# Mutational analysis of a minibinder against restriction endonuclease subunit S

The target is restriction endonuclease subunit S from *Thiolapillus* sp.

Target sequence: RMSGKEAKAVVPKLRFPEFREAGAWEEKEVGEIFKVTRGEVLSMRLVSDMPSETTPYPVYSSQTKNNGLSGYYSDFLYENAITWTTDGANAGDVNYRPGKFYCTNVCGVLINNDGYANVFIAELLNTITRKHVSYIGNPKLMNGVMAKIKIILPPLPEQQKIAHCLSSLDEVIGLQAKKVQALKQHK

Starting binder sequence: DEEESDEEIRKRELKDFREAFKNPDGLENARKSLKEILINADNNPDALEFFVEMLAVAEEELKKLLKKS

The two are predicted to dock like this:
């Protein structure tokens, strides 16, 4: 047992019970964890406003409305990955994208198939990226800069538990929102 | 003098957070609180510890809400 500083900062003793004895949270660079890549050009003429059997895959781009959802397309580029907006007024906006999706070339993509691509890590990154956006000219957060961002994170099993808890809360909130919408009966 | 200590603030915030789960309208407030804690954490381990503490409360409360299904 260590004493120490402030807070000694403590050791995260207020974890979920199953992680009480787990190791400390560690600092890592994004590029150590993720393959850092990018979306592809897509003409908006090819993007449908609504999903269908022929256009089932969401398309993400740089807008903040609807968390960047721009429409739906017949093909996908990635699955279960994190995207961020590389260029424009919303540069640095980070989102976890579950399932198969397409994203345009103004999105960067963080890929990790071992579980590090999750809603917790995306949300954590989203709180940090603002400091790293260059505002000289068009705002930008380029792949090389993203790759060197440092985050402090727990071991993977704890991340997965945290992400599951967040997703469960979001699911319940979503169900409540549908219930409220139905009660307003307004089509 | 009259200011709450950090520990008293922590306890009050946890209590308020738990109370948010008692009403359907409070769930979005609880989710917003988790985001604000991450924003204020600024990658600081102590603040991330508090985030996890609140998540443990959220898990307990979510289990109560979902127990019937």
């Amino acid at each position: 047992r260590m004493s120490g500083k402030e807070a000694k900062a403590v050791v995260p003793k207020l974890r979920f019970p199953e992680f009480r004895e787990a190791g400390a949270w560690e600092e890592k660079e994004v590029g150590e964890i993720f393959k850092v890549t990018r979306g592809e050009v897509l003409s908006m003429r090819l993007v449908s406003d609504m999903p269908s059997e022929t256009t089932p895959y969401p398309v993400y781009s740089s807008q903040t409305k609807n968390n960047g959802l721009s429409g739906y397309y017949s093909d996908f580029l990635y699955e279960n990955a994190i995207t961020w907006t590389t260029d424009g007024a919303n540069a640095g906006d980070v989102n976890y994208r579950p399932g198969k999706f397409y994203c345009t070339n103004v999105c960067g993509v963080l890929i990790n198939n071992d579980g590090y691509a999750n809603v917790f890590i995306a949300e954590l990154l989203n709180t940090i990226t603002r400091k790293h956006v260059s505002y000289i000219g068009n705002p930008k957060l380029m792949n090389g800069v993203m790759a060197k961002i440092k985050i402090i994170l727990p071991p993977l099993p704890e991340q997965q538990k945290i992400a599951h808890c967040l997703s469960s809360l979001d699911e319940v909130i979503g169900l409540q929102a549908k219930k409220v919408q139905a009660l307003k009966q307004h089509k | 003098d009259e200011e709450e200590s950090d520990e008293e603030i922590r306890k009050r915030e946890l209590k308020d957070f738990r109370e948010a789960f008692k009403n359907p309208d409070g769930l979005e407030n609880a989710r917003k609180s988790l985001k604000e804690i991450l924003i204020n954490a600024d990658n600081n381990p102590d603040a991330l510890e508090f985030f996890v503490e609140m998540l443990a409360v959220a898990e307990e409360e979510l289990k109560k809400l979902l127990k019937k299904s």

All structures and binding outcomes described here are computational predictions, not experimental measurements.

## Trial 1: E59I

The binder mutation E59I is best described as a large loss in predicted binding. Glu59, on helix 3, forms a salt bridge with target Lys161 and touches Cys165. Isoleucine keeps Cys165 and reaches target Phe16 but cannot pair with the lysine, while binder Val52 and Ala56 lose Phe16. The missing charge pair probably contributes. The starting design remains the current lead.

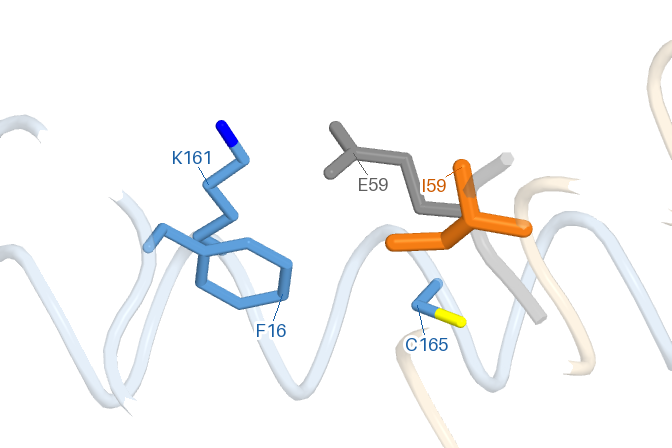
E59I beside target Phe16, Lys161 and Cys165, with the old side chain gray, the new one orange and target residues blue. Throughout, dashed lines are the polar contacts of just the one model drawn; the text counts only contacts that most of the models share.

## Trial 2: F21Y, R31F and N43E

Versus the current lead, the combination of F21Y, R31F and N43E is predicted to bind far worse, with no reliable placement on the target. Binder Arg31, on helix 2, forms salt bridges with target Glu123 and Asp170, which phenylalanine cannot replace. This is a plausible cause, although the accompanying mutations may share the blame.

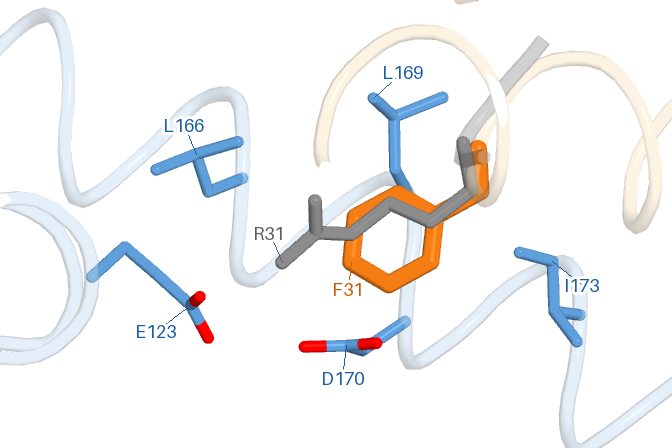
R31F with target Glu123, Leu169, Asp170 and Ile173.

## Trial 3: R31K, L55Y and E59T

For predicted binding, R31K, L55Y and E59T together are severely detrimental, leaving the binder's position uncertain. Binder Leu55 normally nestles against target Phe16, Ile162 and Leu166, where tyrosine may be too large. Threonine also forfeits the charge that pairs with target Lys161, so the conservative R31K cannot be judged separately.

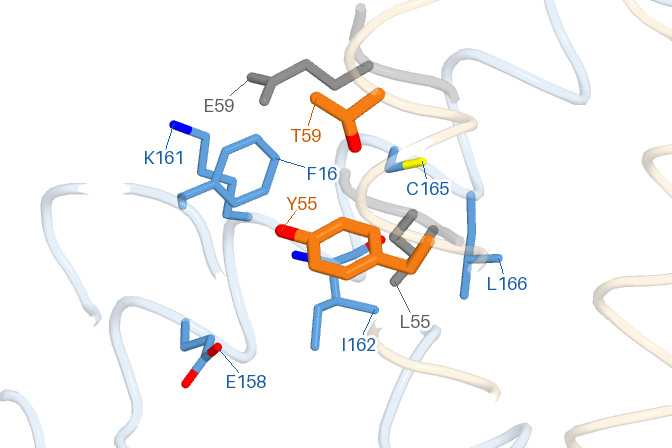
L55Y and E59T among target Phe16, Lys161, Ile162 and Leu166.

## Trial 4: L27K

What L27K does to modelled binding is reduce it. Binder Leu27 rests against target Ile173, whereas lysine lies toward Val172 and Gln176, and binder Pro24 loses its contact with that glutamine. Target Ile173 appears to prefer a branched, nonpolar neighbor to a flexible, charged one.

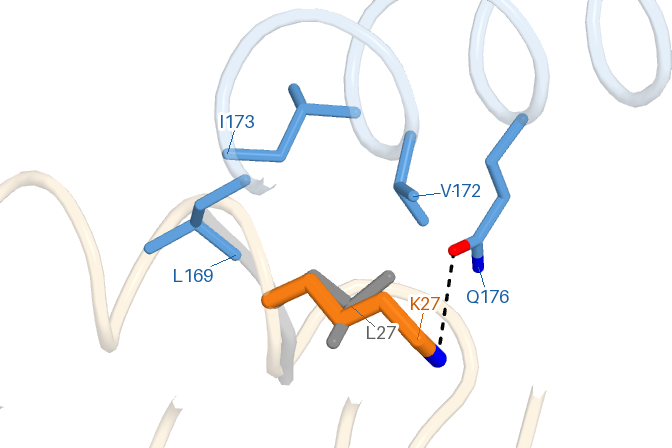
L27K near target Val172, Ile173 and Gln176.

## Trial 5: P24M, L48I and F51P

The variant with P24M, L48I and F51P is dropped: predicted binding is far weaker, and no dependable complex emerges. Binder Phe51 ordinarily meets target Phe120, Ile162 and Leu166. Proline removes the aromatic ring and probably distorts helix 3, although the mutations facing target Gln176 and Trp25 could also matter.

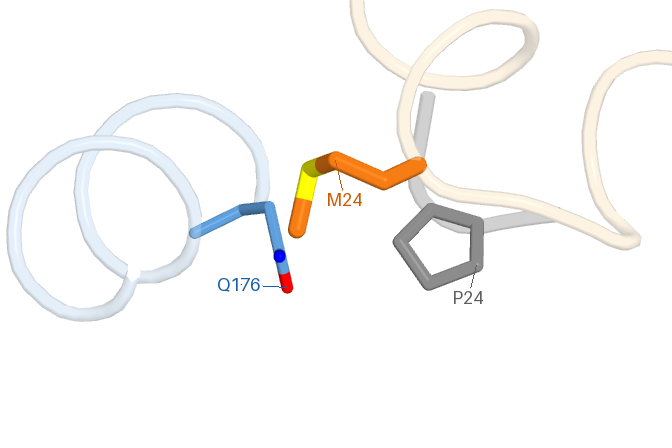
P24M beside target Gln176, with the variant superimposed on the earlier design's pose.

## Trial 6: D42L

D42L counts as a loss for predicted binding. Binder Asp42 forms a salt bridge with target Lys131, while leucine instead contacts Leu124, Ile128 and Ile152. Helix 3 contacts also shift, with binder Phe51 losing target Leu166 and binder Leu48 gaining target Val10 and Pro12. The new nonpolar contacts apparently fail to repay the combined cost of the lost bridge and this rearrangement.

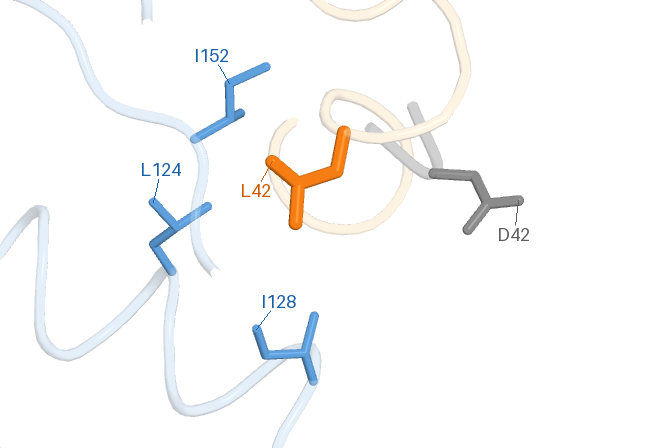
D42L with target Leu124, Ile128 and Ile152, with the old binder superimposed on the new pose.

## Trial 7: E49D

Compared with the current lead, E49D is expected to bind about equally well and is not adopted. Aspartate retains the contact with target Pro12 and adds a hydrogen bond to the Lys13 backbone. Any benefit may be offset as binder Phe51 and Val52 lose target Leu166 and Phe16, respectively.

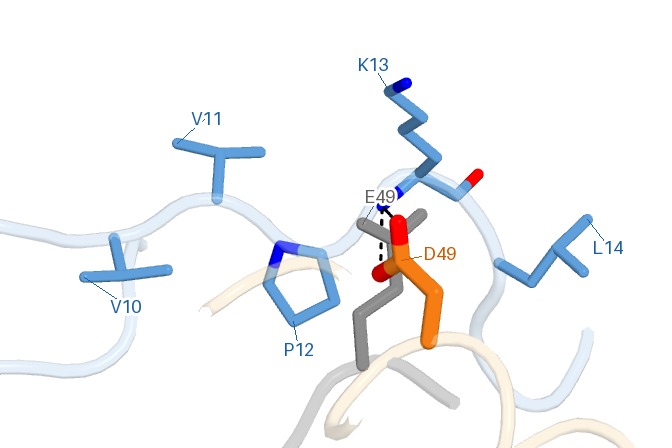
E49D alongside target Pro12, Lys13 and Leu14.

## Trial 8: L34Q

For binding to the target, L34Q is predicted to be highly detrimental, and the variant cannot be placed with confidence. Binder Leu34 only grazes target Leu166 and Leu169, so direct contacts explain little. A polar amide may be poorly tolerated beside these leucines or may unsettle the binder's own core.

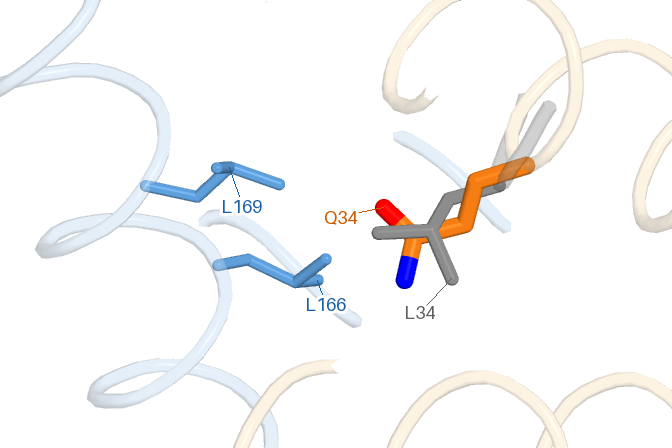
L34Q near target Leu166 and Leu169.

## Trial 9: L66D

The effect of L66D on computed binding is essentially nothing, and the current lead stands. Binder Leu66, near the end of helix 3, merely brushes target Val172, and aspartate makes no persistent contact. The position seems peripheral enough to accept a charge.

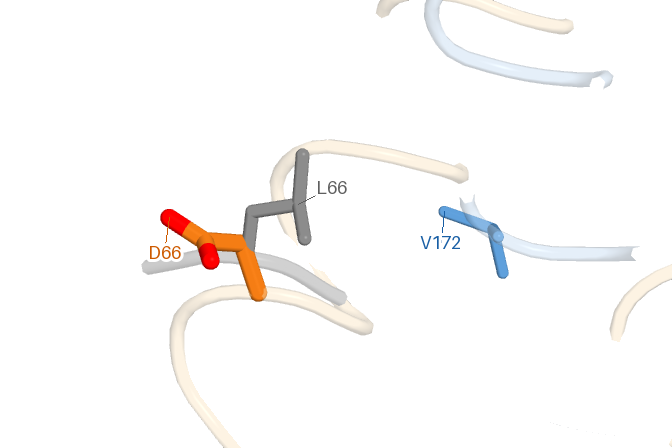
L66D near target Val172.

## Trial 10: F21W, L27A and L38S

The variant combining F21W, L27A and L38S is discarded, with far poorer predicted binding. Tryptophan makes fuller contact with target Leu169, but alanine scarcely reaches Ile173, and serine gives up Glu123 for a marginal contact with Thr127. Shrinking both helix 2 leucines probably costs more than the larger ring supplies.

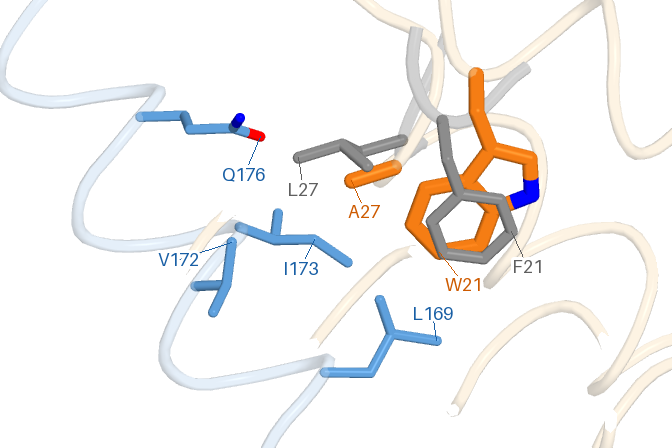
L27A and F21W with target Leu169, Val172, Ile173 and Gln176.

## Trial 11: L38V, P45Y and F51L

L38V, P45Y and F51L together amount to a large predicted setback. Binder Val38 contacts target Phe120, Glu123 and Leu124, and the new tyrosine reaches target Val10. Binder Leu51, however, only skims target Phe120 and loses Ile162 and Leu166. An underfilled hydrophobic site is one possible explanation, though no mutation is isolated.

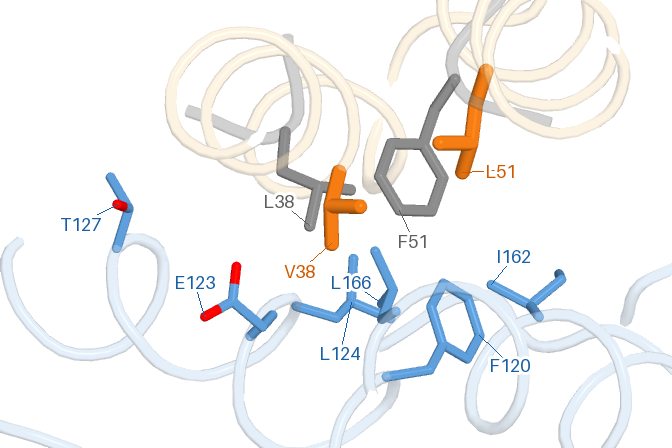
L38V and F51L among target Phe120, Glu123, Leu124, Ile162 and Leu166.

## Trial 12: A56I

Against the current lead, still the starting design, A56I is predicted to bind better. Binder Ala56 touches only target Phe16, while isoleucine also reaches Arg15. Elsewhere, binder Leu38 gains target Thr127. The larger nonpolar side chain probably covers loop surface that alanine leaves open. This variant becomes the current lead.

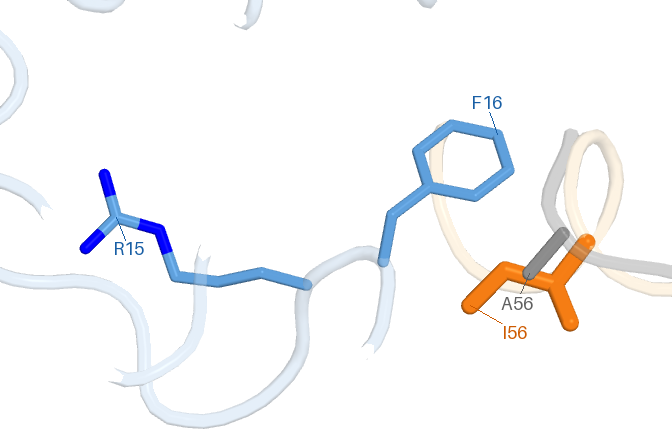
A56I beside target Arg15 and Phe16.

## Trial 13: F51Y

For modelled binding, F51Y is neutral and is not carried forward. Tyrosine keeps target Phe120 but loses Leu166, which binder Arg31 now touches. Retaining an aromatic ring may be why this mutation is tolerated, whereas the combinations containing proline or leucine here fare poorly.

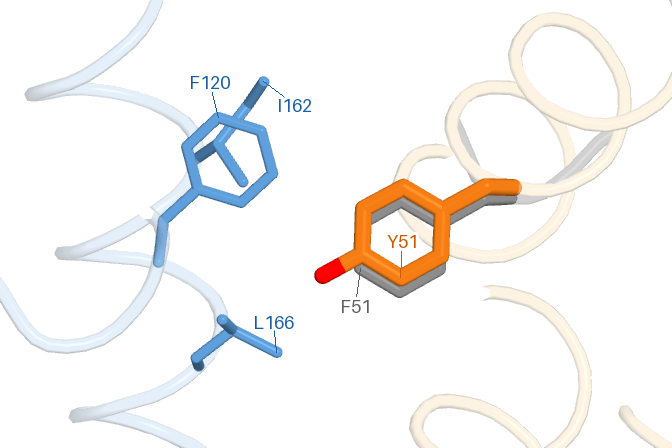
F51Y with target Phe120, Ile162 and Leu166.

## Trial 14: N29K, D42V and V52L

What N29K, D42V and V52L jointly do to predicted binding is improve it, and they join A56I in the current lead. Binder Leu52 keeps target Arg15 and Trp25 and exchanges Phe16 for Pro12, Leu14 and Ile162. Binder Val42 trades the salt bridge with target Lys131 for contact with Ile128, while binder position 29 has no lasting target contact before or after. Binder Asn43 loses its hydrogen bond to the target Lys150 backbone. Leucine's longer reach into a hydrophobic hollow could explain the gain, but credit cannot be assigned to it alone.

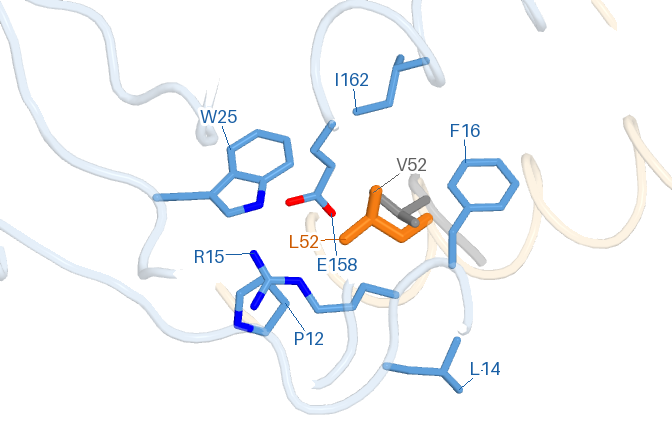
V52L among target Pro12, Leu14, Arg15, Phe16, Trp25 and Ile162.

## Trial 15: E49V

The E49V variant brings no clear predicted gain or loss and is set aside. In the current lead, binder Glu49 touches target Pro12 and Lys13 and hydrogen-bonds to the latter's backbone. Valine keeps only Pro12. As with E49D, this hydrogen bond appears to count for little.

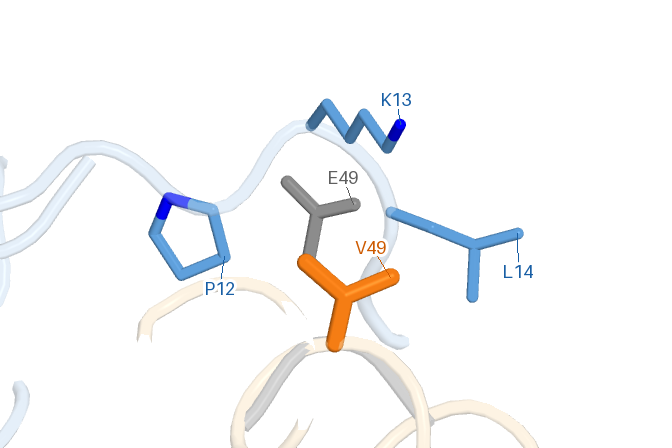
E49V alongside target Pro12, Lys13 and Leu14.

## Trial 16: L48A

L48A is best read as a loss in predicted binding and is rejected. Binder Leu48 lies against target Trp25, whereas alanine makes no consistent contact, and binder Ile56 also loses target Arg15. A new hydrogen bond from binder Asn43 to target Lys8 apparently cannot compensate for the reduced cover of the tryptophan.

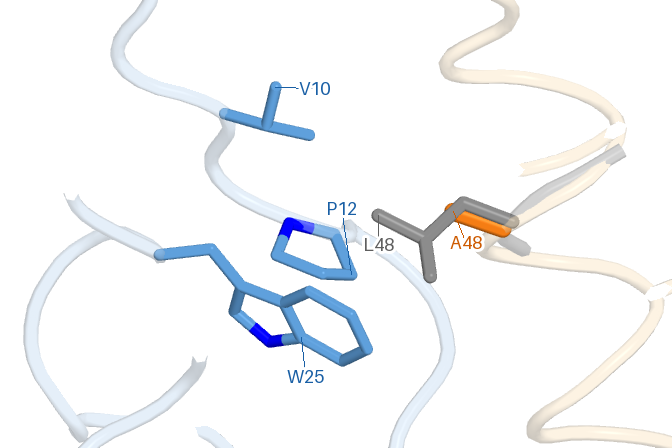
L48A near target Val10, Pro12 and Trp25.

## The final design and what the predictions favor

The best design comes from trial 14 and carries N29K, D42V, V52L and A56I. It is predicted to bind far better than the starting design, with a confidently modelled interface.

Final binder sequence: DEEESDEEIRKRELKDFREAFKNPDGLEKARKSLKEILINAVNNPDALEFFLEMLIVAEEELKKLLKKS

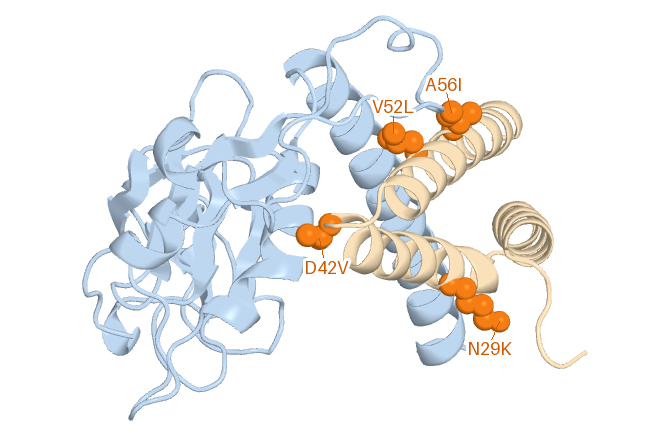
The final complex, with the target pale blue, the binder pale orange and side chains differing from the start as orange spheres.

The predictions favor a well-filled nonpolar face on binder helix 3: leucine at 48 against target Trp25, an aromatic ring at 51 against Phe120, and leucines at 52 and 55 with isoleucine at 56 against the target's Pro12 to Phe16 loop, Ile162 and Leu166. On helix 2 they favor leucine at 27, 34 and probably 38. Complementary charges flank this face, with binder Arg31 facing target Glu123 and Asp170, and binder Glu59 facing target Lys161. The preferences at 31, 38, 52 and 55 rest on combined mutations and are less certain.

Binder positions 49 and 66 tolerate the substitutions tried, while 42 is ambiguous, since leucine loses alone and valine succeeds in combination. The predictions disfavor shrinking the nonpolar anchors, placing polar side chains at 27 or 34, removing the charge at 59 and, most likely, introducing proline within helix 3. Added hydrophobic bulk appears most useful where it extends an existing contact with the target's loop while leaving the flanking salt bridges intact.